# Fitting a minibinder to 8-oxo-dGTP diphosphatase

The surface this binder covers is built from strands bearing aromatic and aliphatic side chains, bordered by loops that mix nonpolar residues with lysines and acidic groups. It belongs to an 8-oxo-dGTP diphosphatase from the Patescibacteria group, and the sequence shown may be one domain of that protein. Nothing here rests on binding measurements: every structure and outcome is a prediction.

Target sequence: MINQKPNIQKMVVCANVFIRKDGKYLLMKRSPEKKYAPNKIHPFGGKIDQDENPYGGAVREIKEEVGVEIQNLKLEAVILELTDEKDLPVNWLIFHFSADYKSGEVKSTDEGEAVYLTPDEIKSSDLFPSVKSIIDNILNPNDGTVFTTNSYHGFESGLIEFSKKVCVI

Starting binder, a helical minibinder of 69 residues: GKYTKEERKERIAAALAKLAEMKAKGELRNFGNVMDFVASAKEKLDPEDYEKVASILADVVLDEDDEIQ

Predicted complex (target, then binder):
Amino acid sequence: MINQKPNIQKMVVCANVFIRKDGKYLLMKRSPEKKYAPNKIHPFGGKIDQDENPYGGAVREIKEEVGVEIQNLKLEAVILELTDEKDLPVNWLIFHFSADYKSGEVKSTDEGEAVYLTPDEIKSSDLFPSVKSIIDNILNPNDGTVFTTNSYHGFESGLIEFSKKVCVI
Amino acid sequence: GKYTKEERKERIAAALAKLAEMKAKGELRNFGNVMDFVASAKEKLDPEDYEKVASILADVVLDEDDEIQ
């Protein structure tokens, strides 16, 4: 008999990938027409299906959204995105991977522009709020996995609680 | 509220239509796009109308189907 708790946790689970290619990262610059975080730099990815683990979901999302195959995935960060309940009464759990480009041609999208940035260019970029909180770990692939929580007040990202742990299996 | 009864109905209907459009396009599978909808809808709706739309949005982003009920 599986969980019959009176209070069920409800959250959307996502997988995002920082894709390395030729010494650069393939990322999305959000369209200037977006109301939230216009022009900010963000990894590709999205919601995984209920029958997927985050690894499999990441591979599928990148193929569907970006049109490329990836390999050598490493879990770099897990972010709990706590929204203001008045804005959005559902939290998000987002798995952030790094990976190597394997094959395929990058697809065009209305959501933004695909850009290739070096690590130094990323550090000086206008980063999506949650990305800022983990970017140093992303760019240092020998570090473990960062677990963190972001809290949003209105539309500003804020960090309520932060716990950095090296996940050694 | 800031709006007449008729204006409120129209604004709610427009917000739900936009939500349905974004759902059909798969846009609500991305956190940034969901927050983009939140920002836009909060500008266009009285707070209590937005709260009703927010509840619908939460159900939609949790749903596996790409259709609005």
């Amino acid at each position: 008999m599986i969980n019959q708790k009176p209070n069920i946790q409800k959250m959307v689970v996502c997988a995002n990938v920082f894709i390395r290619k030729d010494g650069k990262y393939l990322l999305m610059k959000r369209s200037p027409e977006k109301k939230y975080a216009p022009n900010k730099i963000h990894p590709f990815g999205g919601k995984i299906d209920q029958d997927e683990n985050p690894y499999g979901g990441a591979v599928r999302e990148i193929k569907e959204e970006v049109g490329v195959e990836i390999q050598n995935l490493k879990l770099e960060a897990v972010i709990l995105e706590l929204t203001d309940e008045k804005d959005l009464p559902v939290n998000w759990l987002i798995f952030h991977f790094s990976a190597d480009y394997k094959s395929g041609e990058v697809k065009s999208t209305d959501e933004g522009e695909a850009v290739y940035l070096t690590p130094d260019e990323i550090k000086s970029s206008d980063l999506f709020p949650s990305v800022k909180s983990i970017i140093d770990n992303i760019l240092n692939p020998n570090d473990g996995t960062v677990f963190t929580t972001n809290s949003y007040h209105g539309f500003e990202s804020g960090l309520i609680e932060f716990s950095k742990k090296v996940c050694v299996i | 509220g800031k709006y007449t009864k008729e204006e409120r109905k129209e604004r709610i209907a427009a917000a739900l239509a936009k939500l349905a459009e974004m759902k059909a396009k798969g846009e609500l599978r991305n956190f940034g796009n969901v927050m983009d909808f939140v920002a836009s809808a909060k500008e266009k709706l009285d707070p209590e109308d937005y709260e009703k739309v927010a509840s619908i949005l939460a159900d939609v982003v949790l749903d596996e189907d790409d259709e609005i009920q």

Each mutant is made from the best design so far and compared with it. Replacements are always in the binder, and they carry forward only where stated.

## The second and third helices and the adjoining tail

Problem: What does V38Y/A58L/V61D do to the starting design?

Solution: Computed binding goes down sharply. The model cannot place this mutant reliably, so only the old contacts offer clues. Binder V38 lies against target D87 and F155, A58 against target P89 and V90, and V61 against target V12 and W92. A charge in that last, nonpolar site is plausibly costly, though the two enlarged side chains may also crowd the interface.

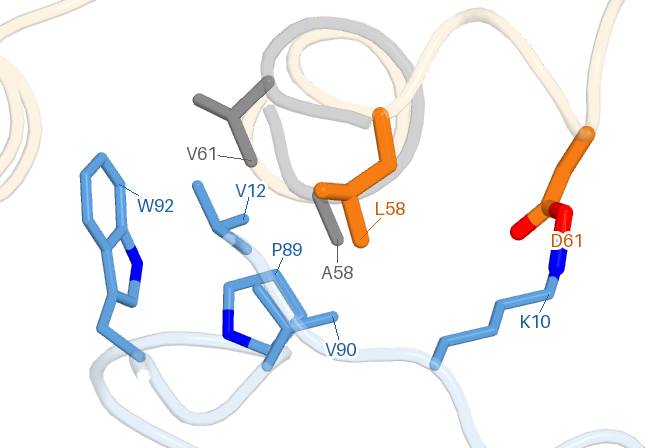
A58L and V61D near target V12, P89, V90 and W92, with old side chains gray, new ones orange and target residues blue. Here and below, any dashes link polar atoms that lie close in one sampled model; some don't hold up in repeat predictions, and the text doesn't count them.

Problem: How does V38L/D63Y fare?

Solution: Predicted affinity rises, and both replacements carry forward. In the second helix, leucine 38 keeps valine's contact with target F155 and trades target D87 for L88, a better chemical match for a hydrocarbon side chain. In the tail, D63 only grazes target K47 and Y63 finds no lasting partner. The leucine is therefore the likelier cause, although it is not tested alone.

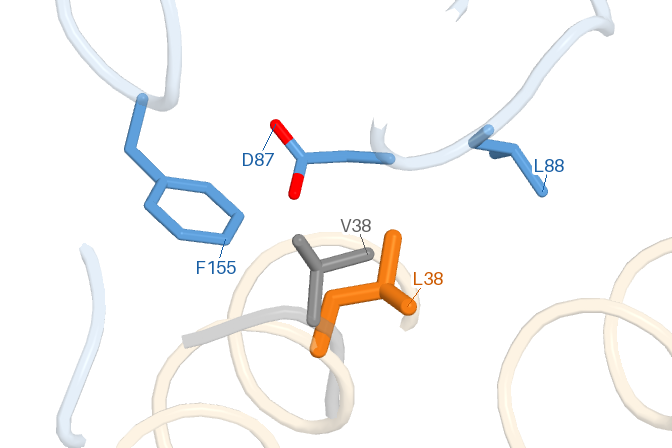
V38L beside target D87, L88 and F155.

Problem: What follows from D36E/L62R/E64N?

Solution: The mutant is strongly disfavored by the calculation. Glutamate 36 preserves aspartate's hydrogen bonds to the backbone of target K35 and Y36 and adds a salt bridge to target R30, but binder N33 loses its bond to target K34. Arginine 62 still meets target K10 and V90, now putting a positive charge beside a lysine. Asparagine 64 exchanges a salt bridge with target K47 for a hydrogen bond to target Q50. Any of these changes could contribute.

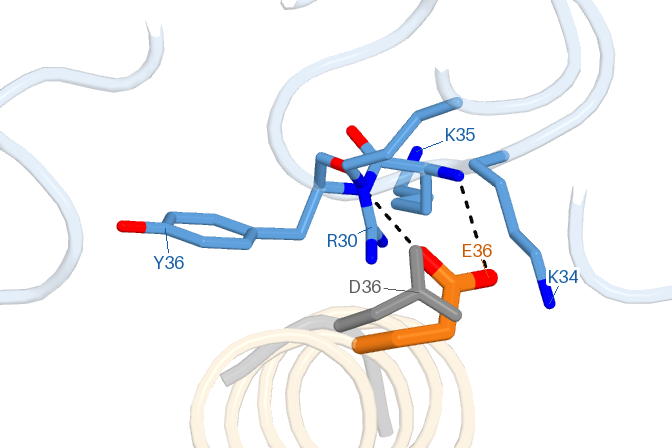
D36E among target R30, K34, K35 and Y36.

Problem: Where does F31Y/L38V/E64P leave the design?

Solution: It is less likely to bind, by the model. Binder F31 nestles among target E81, T83, W92, F128 and Y152. Tyrosine keeps W92 and F128 and picks up target Y36, but leaves the others, perhaps because its hydroxyl fits poorly. Valine 38 gives up target L88, proline 64 drops the salt bridge to target K47, and the backbone of binder V61 also lets go of that lysine.

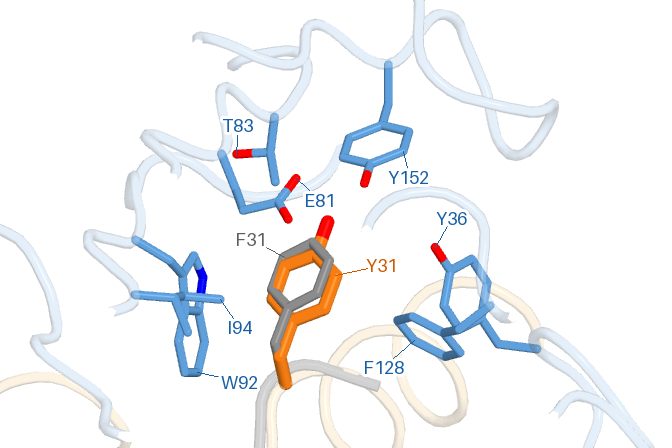
F31Y surrounded by target Y36, E81, T83, W92, F128 and Y152.

Problem: What is the effect of A39V/A54T/D66A?

Solution: Computed binding goes up, making this the best design so far. Valine 39 retains alanine's contacts with target K35 and F155 and also reaches target Y36, suggesting that it fills spare room beside the rings. Threonine 54 rests on target D87, which alanine only brushes, while position 66 has no stable contact before or after. The three share the credit.

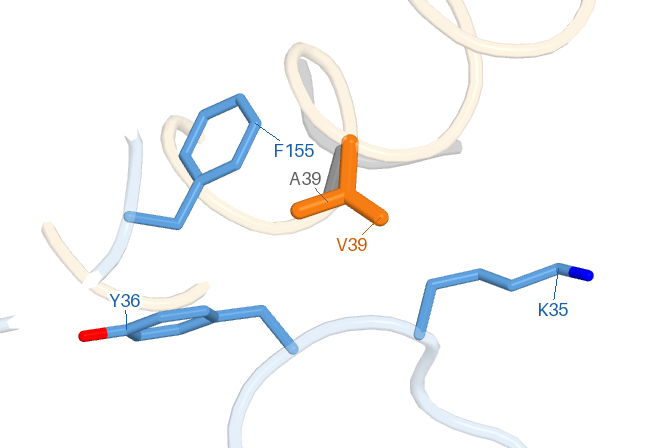
A39V next to target K35, Y36 and F155.

Problem: How does the model respond to G32Q/V61D?

Solution: Predicted affinity falls steeply. Binder G32 hydrogen-bonds to target R30 through its backbone, whereas glutamine presses against target R30 and F128 without that bond. Aspartate 61 abandons valine's contacts with target V12, V90 and W92 and its backbone bond to target K47. Neighboring binder L62 loses contacts too, as might happen if the nonpolar patch rejects the charge.

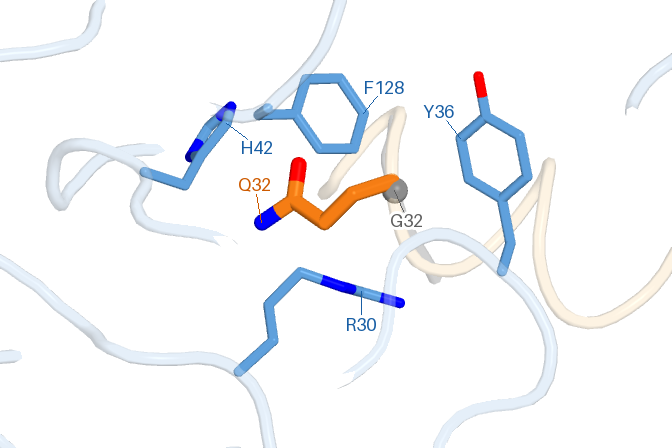
G32Q with target R30, Y36, H42 and F128.

## The binder's loops and the helices beside them

Problem: What happens with N30S/T54A/Y63D?

Solution: The calculation favors this mutant, and all three replacements are kept, returning positions 54 and 63 to their starting residues. Serine 30, like asparagine, only skims target W92. Alanine 54 eases away from target D87, and position 63 remains without a steady partner. The contacts do not explain the gain.

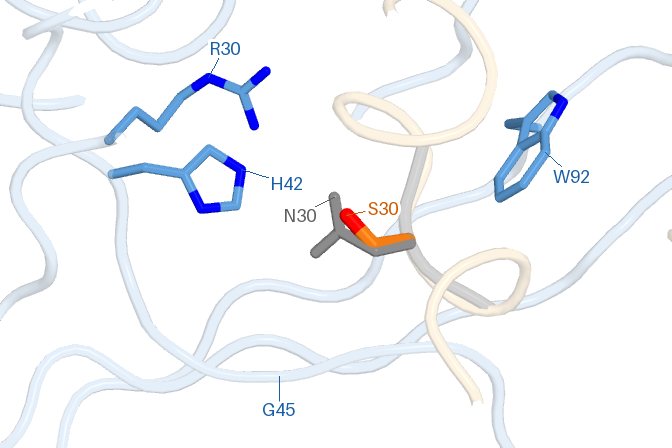
N30S near target R30, H42, G45 and W92.

Problem: How does E27S/M35F/E64W compare?

Solution: Computed binding goes down. Serine 27 replaces a negative charge near target D110 and E111 with a hydrogen bond to E111, and phenylalanine 35 adds target T83 to methionine's aromatic partners. Both look useful. However, tryptophan 64 leaves target K47 for K10, with binder D63 taking over the salt bridge, and binder L57 separates from target L88. These rearrangements may outweigh the local gains.

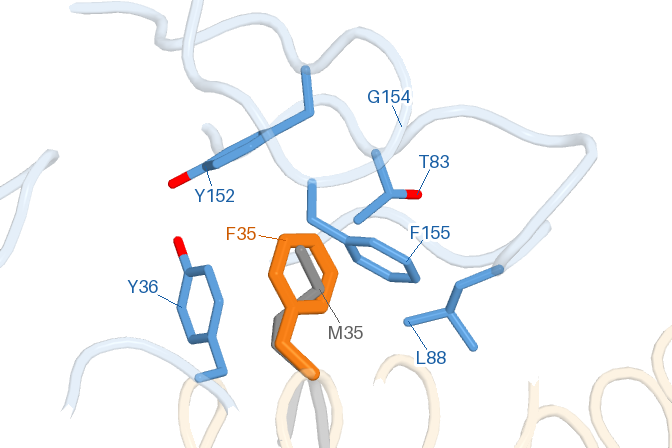
M35F amid target Y36, T83, Y152 and F155.

Problem: What comes of L28F/D36K/A54G?

Solution: By the model, the mutant is far less likely to bind, and no dependable complex emerges. Binder L28 and A54 have only glancing contacts to lose, but D36 hydrogen-bonds to the target backbone beside K34 and K35. Lysine cannot accept those bonds and brings a like charge to that target loop, making it the leading suspect.

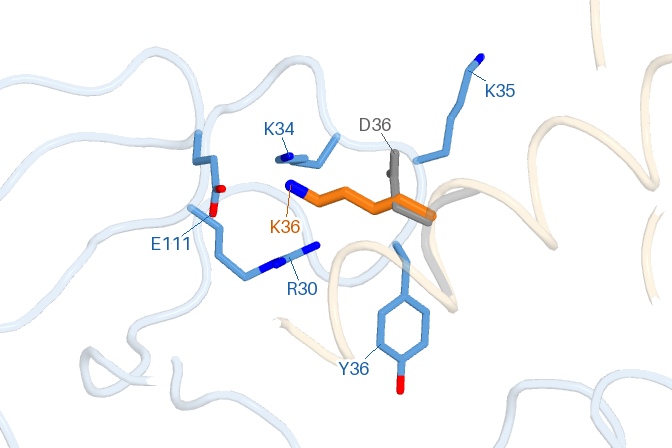
D36K laid onto the earlier design's pose, by target R30, K34, K35 and Y36.

Problem: What does the calculation make of I12K/S40D?

Solution: The pair is heavily disfavored, and the binder settles in a different pose. Serine 40 lightly touches target K35, while aspartate bonds to target T149 in the new arrangement. Position 12, in the first helix, holds no target contact either way, so lysine might act through the binder's own fold. The cause of the move is unclear.

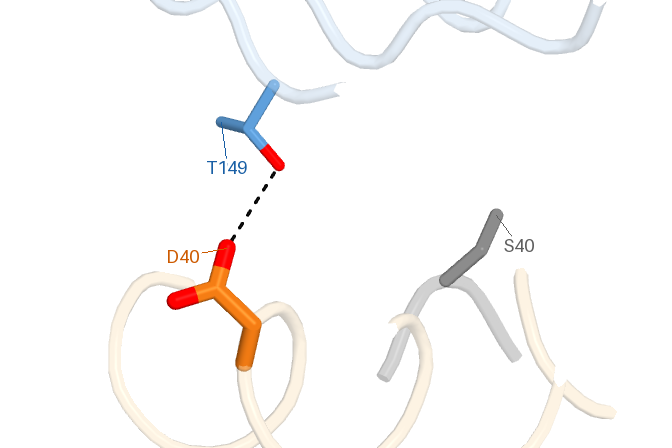
S40D and target T149, with the earlier binder superimposed on the mutant's pose.

## Around the target's D87 to V90 loop

Problem: Which way does Y50R/L62Q move the prediction?

Solution: Predicted affinity falls a long way. Binder Y50 both leans on target D87 and hydrogen-bonds to it. Arginine makes no lasting contact, despite its complementary charge. Glutamine 62 stays against target K10 and V90 but loses M11, and binder V61 slips off target V90. Both replacements put more polar groups where packing seems to matter.

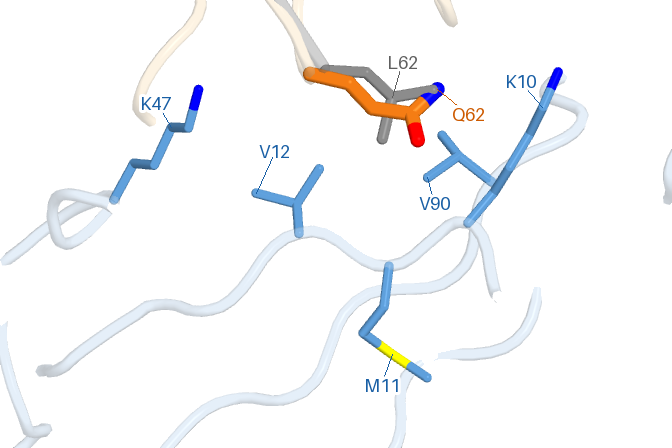
L62Q alongside target K10, M11, V12 and V90.

Problem: How does S40Q/A58I/L62V turn out?

Solution: Computed binding goes down markedly. Glutamine 40 sits more fully on target K35, and isoleucine 58 extends alanine's contact with target P89 to L88 and V90. Yet the shorter valine 62 hardly reaches the target, and binder Y50, L57 and V61 all lose interactions with this loop. Extra bulk at 58 may prop the third helix away just as position 62 loses reach.

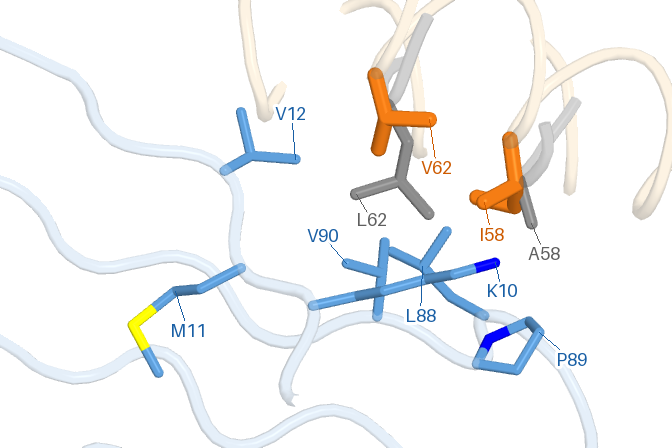
A58I and L62V facing target K10, M11, V12, L88, P89 and V90.

Problem: What results from L38V/V39F/E51K?

Solution: The model rates it much less likely to bind. Valine 38 touches target D87 in place of leucine's nonpolar partners, L88 and F155. Phenylalanine 39 keeps target Y36 and F155 but loses K35, while position 51 has no steady contact in either form. Binder K42 also leaves target F155, suggesting that the redistributed bulk unsettles packing around this ring.

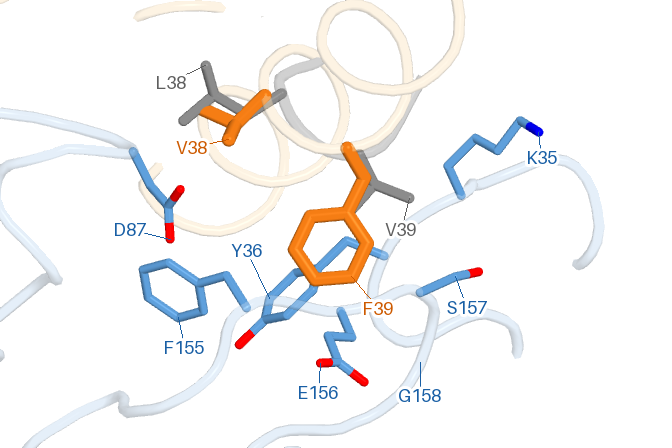
V39F and L38V near target K35, Y36, D87 and F155.

## The target's basic loops and neighboring nonpolar patches

Problem: What does R29N/D36S/V39M change?

Solution: Predicted affinity falls substantially. Asparagine 29 preserves arginine's backbone pairing with target K47 but loses the salt bridge to target D49. Serine 36 bonds to target R30 and the Y36 backbone, giving up aspartate's bond to the K35 backbone. Methionine 39 keeps valine's partners. The loss of polar anchors may be responsible, along with binder F31 parting from target E81 and F128.

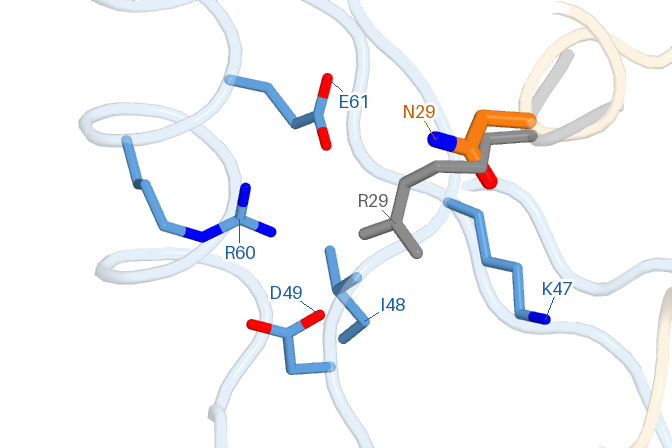
R29N with target K47, D49, R60 and E61.

Problem: Where does S30N/S40D/P47E rank?

Solution: It is strongly disfavored by the calculation and docks differently. Positions 30 and 40, previously just brushing target W92 and K35, now hydrogen-bond to the target's T145 backbone and to T149, respectively. Position 47 stays without a stable partner. Both mutants carrying S40D shift pose, which casts suspicion on that replacement without isolating it.

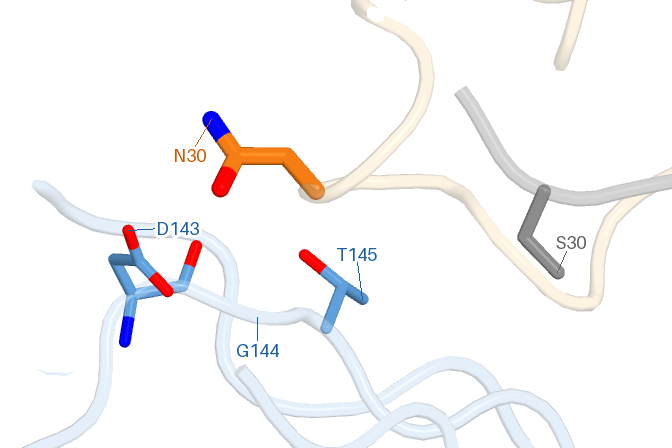
S30N by target D143, G144 and T145, with the earlier binder overlaid on the mutant's pose.

Problem: What is predicted for D36R/V61E?

Solution: Computed binding goes far down, with no trustworthy placement of the binder. The mutant removes the acidic side chain that grips the backbone of target K35 and Y36, and puts a charge where valine covers target V12, V90 and W92. This echoes the mutants containing D36K or V61D, so both replacements are plausible causes.

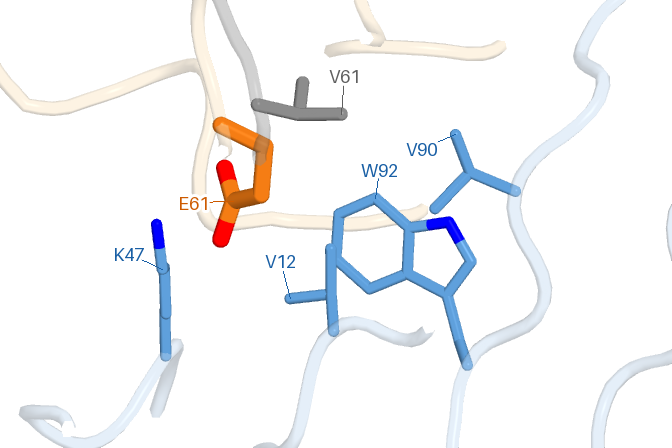
V61E set onto the earlier design's pose, beside target V12, K47, V90 and W92.

Problem: How does the design respond to G32K/L38E/A54I?

Solution: Predicted affinity falls greatly, and the modelled complex is too uncertain to supply new contacts. Judging from the old ones, lysine 32 would bring bulk and positive charge next to target R30, while glutamate 38 would face nonpolar target L88 and F155. Isoleucine 54 could add crowding near target D87.

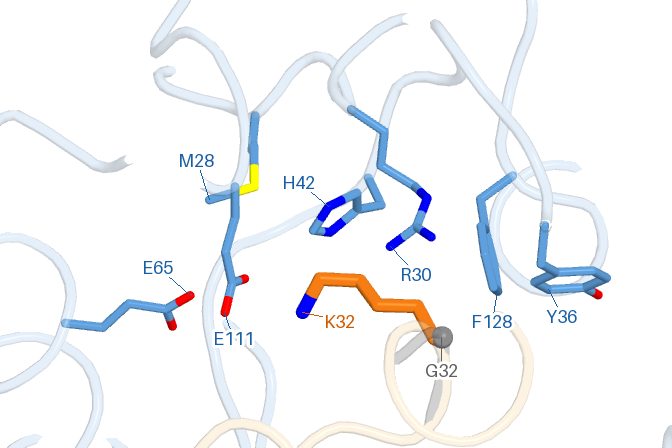
G32K with target R30, Y36, H42, E111 and F128.

## The interface as a whole

The best design overall comes from the N30S/T54A/Y63D mutant. It differs from the start by N30S/V38L/A39V/D66A and is much more likely to bind, by the model, with a confidently predicted interface.

Final sequence: GKYTKEERKERIAAALAKLAEMKAKGELRSFGNVMDFLVSAKEKLDPEDYEKVASILADVVLDEDAEIQ

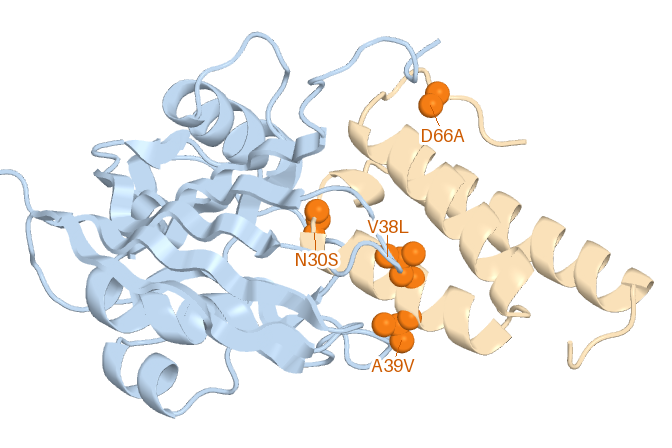
The whole final complex, with the target pale blue, the binder pale orange and side chains that differ from the start as orange spheres.

The predictions favor a closely fitted nonpolar face on the binder. On the second helix, that means F31 among the target's aromatic rings, supported by V34 and M35, with leucine at 38 against target L88 and F155 and valine at 39 beside target Y36. On the third, it means L57 on target L88, a small alanine at 58, valine at 61 over target V12, V90 and W92, and leucine's reach at 62.

Around this face, they favor polar anchors: binder R29 with target K47 and D49, binder D36 with the backbone of target K35 and Y36, binder K42 and Y50 with target D87, and binder E64 with target K47. Glycine appears to suit position 32, beside target R30.

Because the replacements come in groups, the cautions are inferences. The calculations argue against negative charge at binder positions 38, 40 and 61, positive charge at 36, long side chains at 32, and polar or shortened ones at 62. They also discourage adding a local contact at the expense of the surrounding packing and anchors.